Engineer: The target is a YlbF family regulator from Coprobacillaceae: MIYDSIKELIDAIKEEECFKNYHSSLSVFDHPDVKSLMNEMNRLKEEKEDLARFGSYCDTSHIQQRITDIRRELYRLPEMNAYLESYSELNKMLDEITDIVFDDISDELAKGRIGRSYARYSR

The starting antibody Fv, numbered sequentially along each chain, is: VH: QVQLLESGGKLVKPGGSLRLSCAASGFTLDYYPMIWIRQAPGKGLEWISYINNNGTSIIYADSLMGRFTISRDNAKNSLYLQMNSLRTEDTAVYYCARLGFGYDEFGSPFPDKSHWGQGTLVTVSS VL: DIVMTQSPLSLPVTPGEPASISCRSSQSSILLYIFQLLEWYLQKPGQSPQLLIYLGDIRASGVPDRFSGSGSGTDFTLKISRVEAEDAGVYYCMQKTRFPRTFGGGTKVEIK

Computed backbone of the complex, before any changes:
């Protein structure tokens, strides 16, 4: 019963335009230039952590600057901006679904605890 | 030279309606999400509405309580905000904006392009 | 909604002295952690806001190098190394990781 309803909800989410936009935008991560930049950034973050553990001061600033430059380069890509916007749009829909469920359940739980606290729902 | 120009702000009685316009020039609206942001006198900035480039995704701040409608007409290169059931709390300068990703006059992408209109004042008062 | 908490709310500064403004996000997210999708704006009196910093630590075009941004996780800082008279106004941070986008409450920088 509940799992059938969950499957129906998931199917409905996949039909939404914001999900389709997000799904199609994932292809940005298949681009070789993007893969290369992401791999370099991950390696640099690991190197920065290693150097901080050993107290190396001078190398950290160059590493951080390259990480910053990679983020700038990725952010310049129109396809990356499409991903970033569609990610935010999809998460807004998922947040709204979650809020609907929690608002109803939280109200019932608060009734069972009469006088325990005034619970301010927030979104 | 990218420009956004809001218009339509005026004095309106509570419960009234008003439509704001935002004319874009120097770029084609078709490629960009657009937003409305407002600022009550002496207060901070409040993001209030978003519409994606083709109008398939529209998001409002909860504080609007369904009273406002954002729309775009890409053929007229214009953005709109229909405001209904206006309250005194809606008194603000309203800005339209294109935030984030943009292009220069040569078509080169610039992620630091943030363009705001000059704002239009809406006053809701008896 | 993500709450962006700025401090201080008011910052009187002597010209030539440094200034520091903090902004804290109520939530972490992968976009805030990986990309640092946080922006800083300056609104001078009677003007529209103008972008100073994007991606948490990158100066927008034309912004003087006395402005710098930094951040880690949910905590972000805007620094002005030597405040000038034209730096007066209200500074806002804004997160771009979730909808609704949200601004901090603002920090008014005043020249003493």
């Amino acid at each position: 019963m509940i799992y059938d309803s969950i499957k129906e909800l998931i199917d409905a989410i996949k039909e939404e335009e914001c999900f389709k936009n997000y799904h199609s935008s994932l292809s940005v991560f298949d681009h070789p230039d993007v893969k290369s930049l992401m791999n370099e950034m991950n390696r640099l973050k690991e190197e920065k952590e290693d150097l901080a553990r050993f107290g190396s001061y001078c190398d950290t600033s160059h590493i951080q600057q390259r990480i910053t430059d990679i983020r700038r380069e990725l952010y310049r890509l129109p396809e990356m901006n499409a991903y970033l916007e569609s990610y935010s749009e999809l998460n807004k829909m998922l947040d709204e679904i979650t809020d609907i469920v929690f608002d109803d359940i939280s109200d019932e739980l608060a009734k069972g605890r009469i006088g325990r606290s005034y619970a301010r729902y927030s979104r | 030279q990218v420009q956004l120009l809001e218009s339509g702000g005026k004095l309106v009685k509570p419960g009234g309606s008003l439509r704001l316009s935002c004319a874009a020039s120097g770029f084609t609206l078709d490629y960009y999400p657009m937003i409305w942001i407002r600022q009550a006198p002496g207060k901070g900035l409040e993001w209030i509405s978003y519409i994606n480039n083709n109008g398939t995704s529209i998001i409002y701040a909860d504080s609007l309580m369904g009273r406002f409608t954002i729309s775009r007409d890409n053929a007229k290169n214009s953005l709109y905000l229909q405001m209904n059931s206006l309250r005194t709390e809606d008194t603000a300068v309203y800005y339209c904006a294109r935030l984030g990703f943009g292009y220069d006059e040569f078509g080169s992408p610039f992620p630091d392009k943030s363009h705001w209109g000059q704002g239009t004042l809406v006053t809701v008062s008896s | 909604d993500i709450v962006m908490t700025q401090s201080p709310l008011s910052l009187p500064v002597t010209p030539g002295e440094p200034a520091s403004i903090s902004c804290r996000s109520s939530q972490s997210s992968i976009l805030l952690y990986i990309f640092q999708l946080l922006e800083w704006y300056l609104q001078k009196p009677g003007q529209s806001p103008q972008l100073l910093i994007y991606l948490g630590d990158i100066r927008a075009s034309g912004v003087p190098d006395r402005f710098s941004g930094s951040g880690s996780g949910t905590d972000f800082t805007l620094k002005i190394s030597r405040v000038e008279a034209e730096d007066a106004g209200v500074y806002y941070c804004m997160q771009k990781t979730r909808f609704p986008r949200t601004f901090g409450g603002g920090t008014k920088v005043e020249i003493k």

Analyst: All structures and binding outcomes here are computational predictions, and none has been measured.

Engineer: What happens with light-chain L55H and R101S?

Analyst: Leu55 lies against target Arg71 and Tyr75, with a backbone hydrogen bond to Arg71. Arg101 forms a salt bridge with target Glu85 and hydrogen-bonds to Ser88. Predicted binding is far weaker, and no reliable pose emerges. Losing either hydrophobic packing or a charge pair could be responsible.

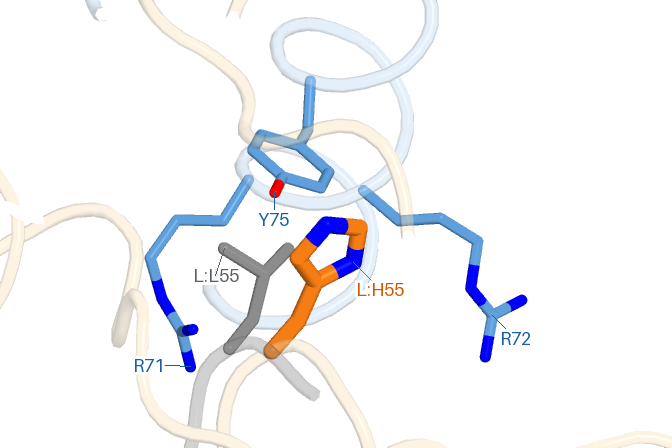
Light-chain L55H overlaid on the earlier pose, with the old side chain gray, the new orange, and target Arg71, Arg72 and Tyr75 blue. Only one of the repeated predictions is pictured each time, with dashes for its possible hydrogen bonds; only those that persist from model to model count as bonds in the text.

Engineer: What about heavy-chain T56R with light-chain L55F?

Analyst: Thr56 touches target Glu17, and Leu55 meets target Arg71 and Tyr75. This variant comes out far behind the starting design in the prediction. Its placement is uncertain, so contacts cannot tell us why.

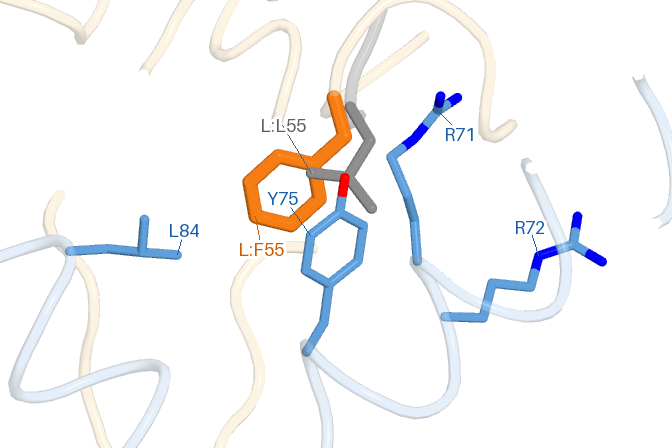
Light-chain L55F beside target Arg71, Arg72, Tyr75 and Leu84.

Engineer: And heavy-chain Y103W alone?

Analyst: Tyr103, in CDR-H3, only grazes target Pro78. The mutation is predicted to be severely damaging. Tryptophan does pack against Pro78, so the contacts leave the loss unexplained.

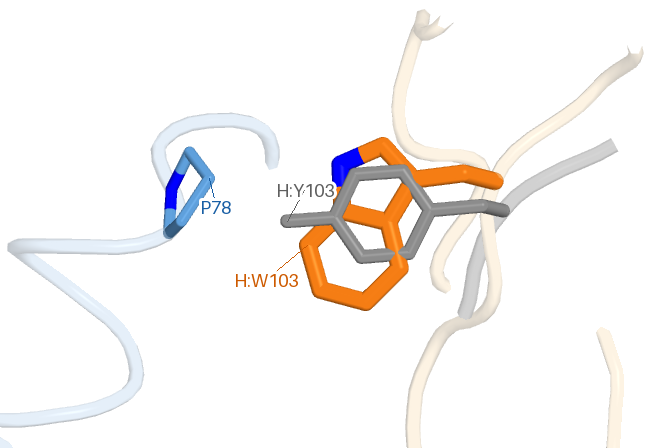
Heavy-chain Y103W beside target Pro78.

Engineer: How does heavy-chain P111I fare with light-chain L55F?

Analyst: Pro111 rests on target Tyr75 and Arg76, and Leu55 shares that tyrosine. The pair gives a much poorer predicted binder, without a dependable pose. Every variant replacing Leu55 with a ring does badly, suggesting limited room, though each carries a second mutation.

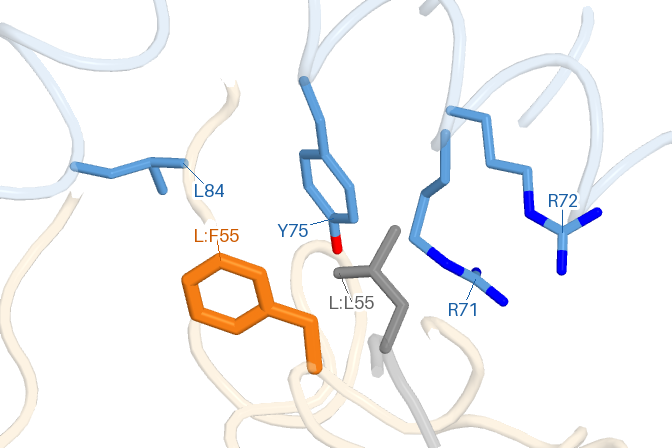
Light-chain L55F with target Arg71, Arg72, Tyr75 and Leu84.

Engineer: What does light-chain F99H do?

Analyst: Phe99, in CDR-L3, lies across target Ser88, Glu89 and Lys92. Predicted binding is weaker. Histidine reaches the same residues, and heavy-chain Pro109 gains contact with target Arg76. The smaller, more polar ring probably covers this stretch of helix less well.

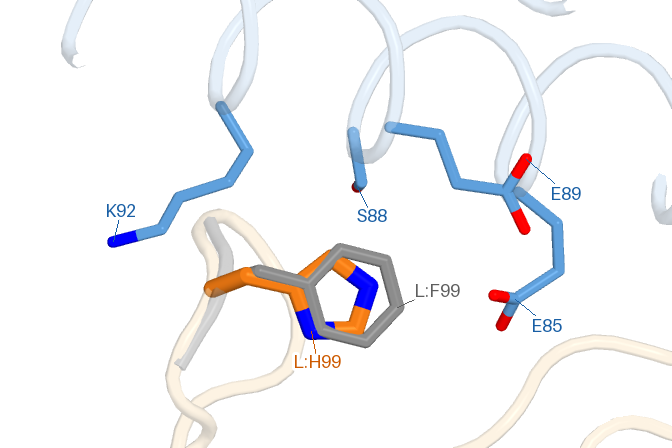
Light-chain F99H near target Glu85, Ser88, Glu89 and Lys92.

Engineer: And heavy-chain G100R?

Analyst: Gly100, in CDR-H3, has no persistent target contact. The mutation is predicted to be advantageous, and this variant becomes the incumbent. Arginine packs against target Asn81 and forms a salt bridge with Glu85. Heavy-chain Pro33 also meets Glu85, while heavy-chain Thr56 and Ser57 gain hydrogen bonds to target Asn21 and Glu89, respectively. Placing a positive charge beside an acidic helix face plausibly outweighs the packing lost at heavy-chain Phe101 and Pro111.

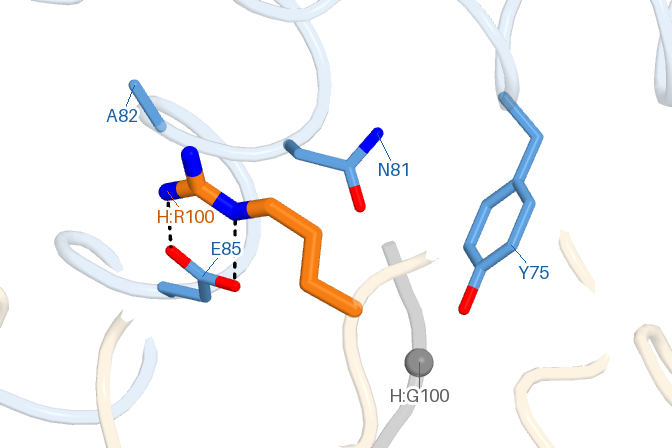
Heavy-chain G100R among target Tyr75, Asn81, Ala82 and Glu85.

Engineer: With G100R carried forward, what about heavy-chain G102Y?

Analyst: Gly102 makes no consistent target contact. Predicted binding is about unchanged, so the incumbent stays. Tyrosine finds no steady partner either, which may explain why it matters so little.

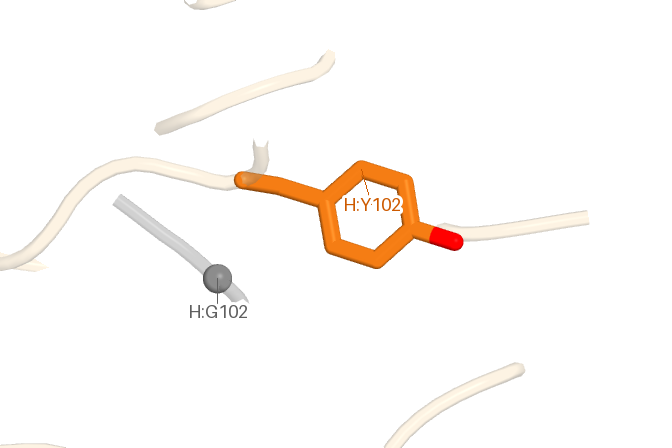
Heavy-chain G102Y, with no target residue close enough to draw.

Engineer: What comes of light-chain I34V and F99Q?

Analyst: Ile34 brushes target Met41, Lys45 and Arg71, while Phe99 covers target Ser88, Glu89 and Lys92. The prediction puts this variant far behind. Valine gains a backbone hydrogen bond to Lys45 and glutamine keeps phenylalanine's neighbors, but heavy-chain Ser57 and Ile59 lose their packing against Glu89, and heavy-chain Asp112 loses its salt bridge to target Arg76. Those losses may matter, though neither mutation can be singled out.

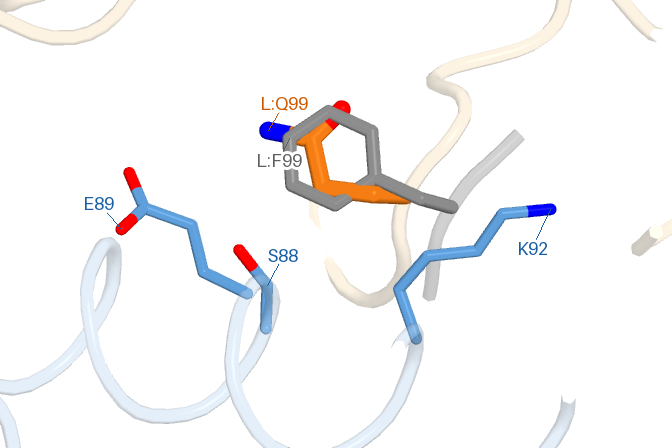
Light-chain F99Q against target Ser88, Glu89 and Lys92.

Engineer: And heavy-chain T56S with R100P?

Analyst: Thr56 touches target Glu17 and hydrogen-bonds to Asn21, and Arg100 engages target Asn81 and Glu85. Predicted binding is much weaker. Neither replacement holds a target contact. The missing charge pair is a likely contributor, but so are the lost threonine contacts and proline's constraint on the loop.

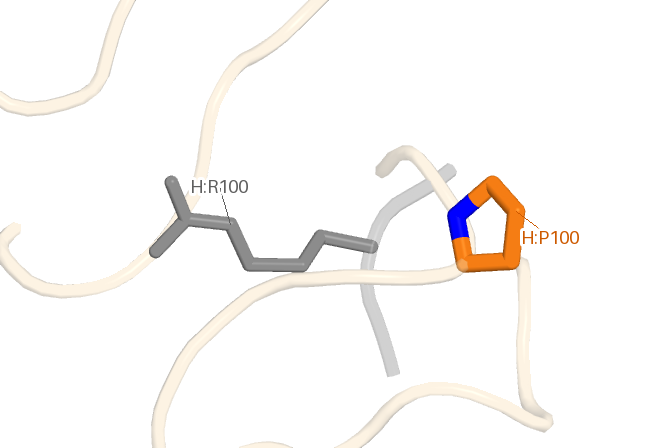
Heavy-chain R100P, with the old binder overlaid on the new pose and no target residue near enough to draw.

Engineer: How does light-chain F99H behave with G100R present?

Analyst: Phe99 still spans target Ser88, Glu89 and Lys92. Here the variant is a far poorer predicted binder than the incumbent. Histidine retains Ser88 and Lys92 but loses Glu89, again suggesting that this site prefers a nonpolar side chain.

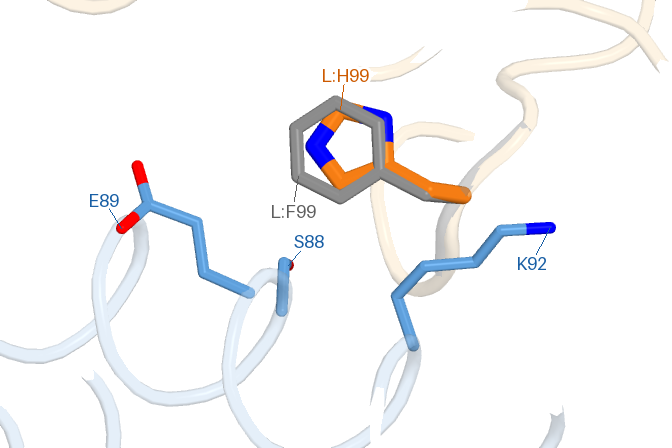
Light-chain F99H beside target Ser88, Glu89 and Lys92.

Engineer: What about heavy-chain Y50W with light-chain F99Y?

Analyst: Tyr50 packs against and hydrogen-bonds to target Glu89, which Phe99 touches along with Ser88 and Lys92. Together the mutations are predicted to be highly damaging. Both new rings keep their packing, but that hydrogen bond disappears, as do the contacts of heavy-chain Thr56. Removing one hydroxyl or adding the other could be the cause.

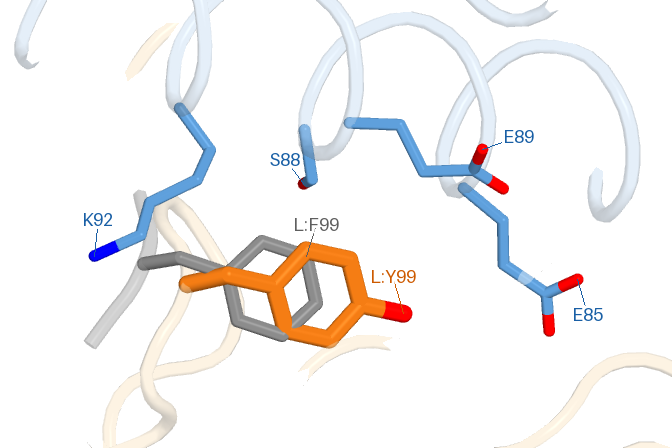
Light-chain F99Y near target Glu85, Ser88, Glu89 and Lys92.

Engineer: And heavy-chain T56Y with light-chain I58K?

Analyst: Thr56 meets target Glu17 and Asn21, while Ile58 rests against target Thr68 and Arg72. Predicted binding is far weaker, with no trustworthy pose. Tyrosine might crowd its site, or lysine might be repelled by Arg72, but both explanations are speculative.

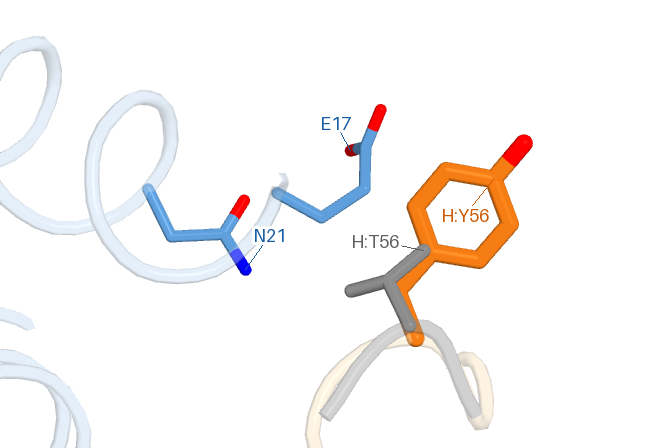
Heavy-chain T56Y overlaid on the earlier pose, beside target Glu17 and Asn21.

Engineer: What does heavy-chain P33Y change?

Analyst: Pro33, in CDR-H1, sits against target Glu85. This variant falls far behind in the prediction. Tyrosine still touches Glu85, but that glutamate's salt bridge passes from heavy-chain Arg100 to light-chain Arg101, and heavy-chain Thr56 loses its hydrogen bond to target Asn21. The bulky ring seems to disturb a favorable polar network.

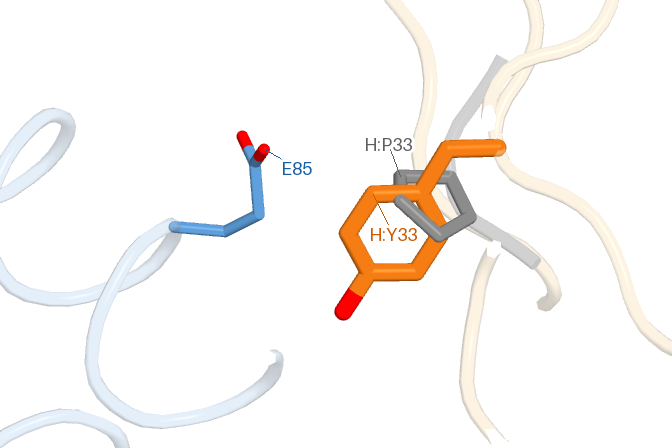
Heavy-chain P33Y beside target Glu85.

Engineer: How about light-chain R98H?

Analyst: Arg98, in CDR-L3, forms a salt bridge with target Asp95. The result is a poorer predicted binder. Histidine merely grazes target Ser88, and several heavy-chain contacts drop away. Being shorter and mostly uncharged, it probably cannot replace arginine opposite the aspartate.

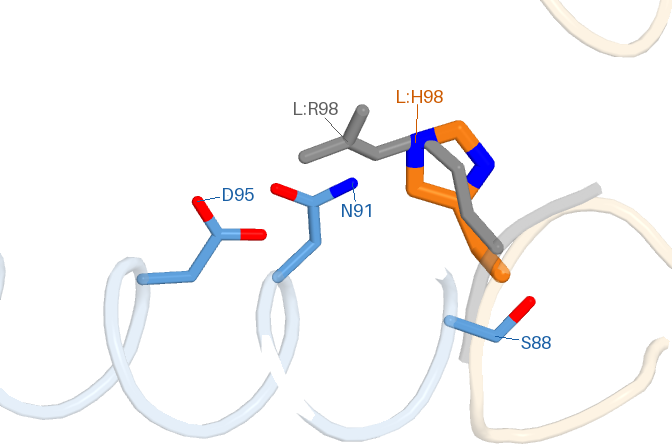
Light-chain R98H with target Ser88, Asn91 and Asp95.

Engineer: What happens with light-chain L31I and F99L?

Analyst: Leu31, in CDR-L1, contacts target Leu84 and Tyr87, and Phe99 covers target Ser88, Glu89 and Lys92. The pair is predicted to be tolerated, roughly matching the incumbent, and is not kept. Both replacements preserve those contacts. Light-chain Leu32 gains packing against target Phe29 and Tyr83, while hydrogen bonds to Ser88 and Glu89 are lost elsewhere, so gains and losses may cancel.

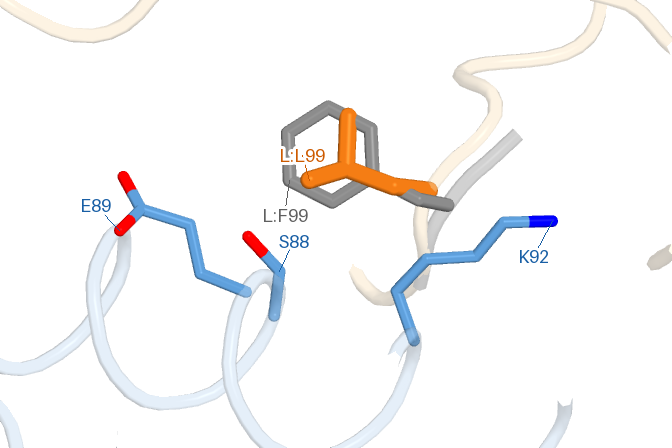
Light-chain F99L against target Ser88, Glu89 and Lys92.

Engineer: And light-chain L31I with T97L?

Analyst: Leu31 touches target Leu84 and Tyr87, and Thr97 makes a backbone hydrogen bond to target Ser88. Predicted binding is stronger, making this the incumbent. Ile31 adds target Tyr83, Leu97 keeps the backbone bond while packing against Tyr87, and light-chain Leu32 again reaches target Phe29 and Tyr83. Wider coverage of this aromatic patch probably outweighs light-chain Leu37 losing target Tyr75, though neither mutation alone can take the credit.

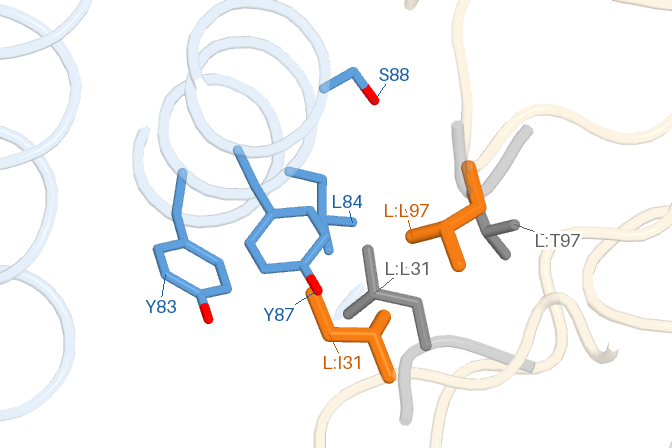
Light-chain L31I and T97L with target Tyr83, Leu84, Tyr87 and Ser88.

Engineer: Keeping those, what about heavy-chain G107H?

Analyst: Gly107, in CDR-H3, has no stable target contact. The variant comes out about level in the prediction, and the incumbent stands. Histidine gains no partner, presumably because it lies away from the target.

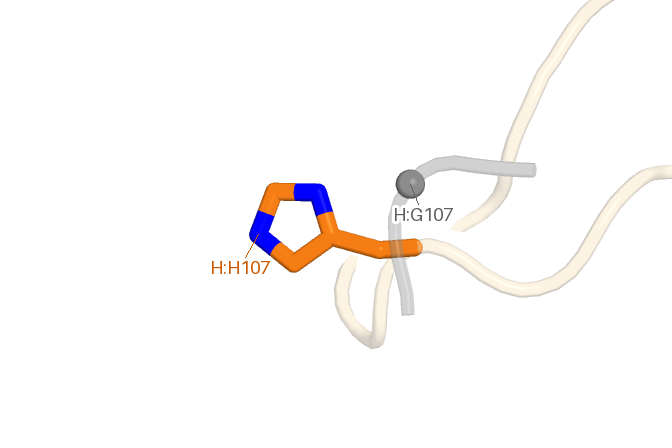
Heavy-chain G107H, with no target residue within drawing range.

Engineer: Which design is best overall?

Analyst: The one carrying heavy-chain G100R with light-chain L31I and T97L. Its predicted binding is far stronger than the starting design's, and its interface is confidently modelled: VH: QVQLLESGGKLVKPGGSLRLSCAASGFTLDYYPMIWIRQAPGKGLEWISYINNNGTSIIYADSLMGRFTISRDNAKNSLYLQMNSLRTEDTAVYYCARLRFGYDEFGSPFPDKSHWGQGTLVTVSS VL: DIVMTQSPLSLPVTPGEPASISCRSSQSSIILYIFQLLEWYLQKPGQSPQLLIYLGDIRASGVPDRFSGSGSGTDFTLKISRVEAEDAGVYYCMQKLRFPRTFGGGTKVEIK

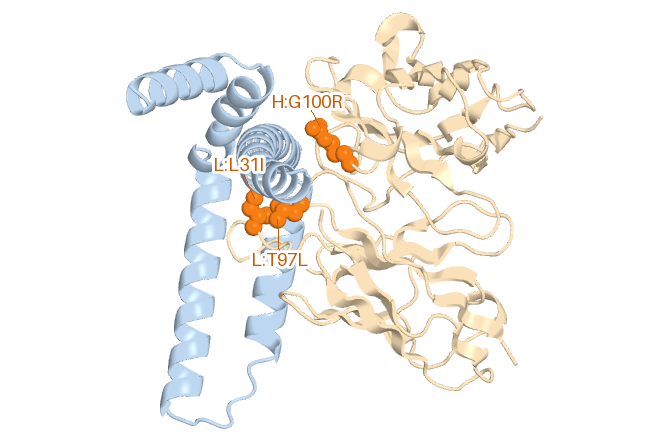
The final complex, with the target pale blue, the binder pale orange and side chains that differ from the start as orange spheres.

Engineer: What does this target want from a binder?

Analyst: The predictions favor long, positive side chains facing its acidic helix residues: heavy-chain Arg100 at target Glu85 and light-chain Arg98 at target Asp95. The best design supports these with compact heavy-chain Pro33 and with hydroxyl-bearing residues: heavy-chain Tyr50 and Ser57 at target Glu89, and heavy-chain Thr56 at target Asn21.

They also favor nonpolar coverage. Light-chain Ile31, Leu32 and Leu97 cover target Phe29, Tyr83, Leu84 and Tyr87, while light-chain Phe35 and Leu55 meet target Tyr75. Light-chain position 99 suits phenylalanine, with leucine tolerated alongside L31I.

The predictions argue against histidine at light-chain 98 or 99, tyrosine at heavy-chain 33 and tryptophan at heavy-chain 103. Rings at light-chain 55 and replacements of heavy-chain Thr56 also look unfavorable, though that evidence comes only from paired mutations. Enlarging a CDR-H3 glycine brings a predicted gain only where the new side chain reaches a partner on the target.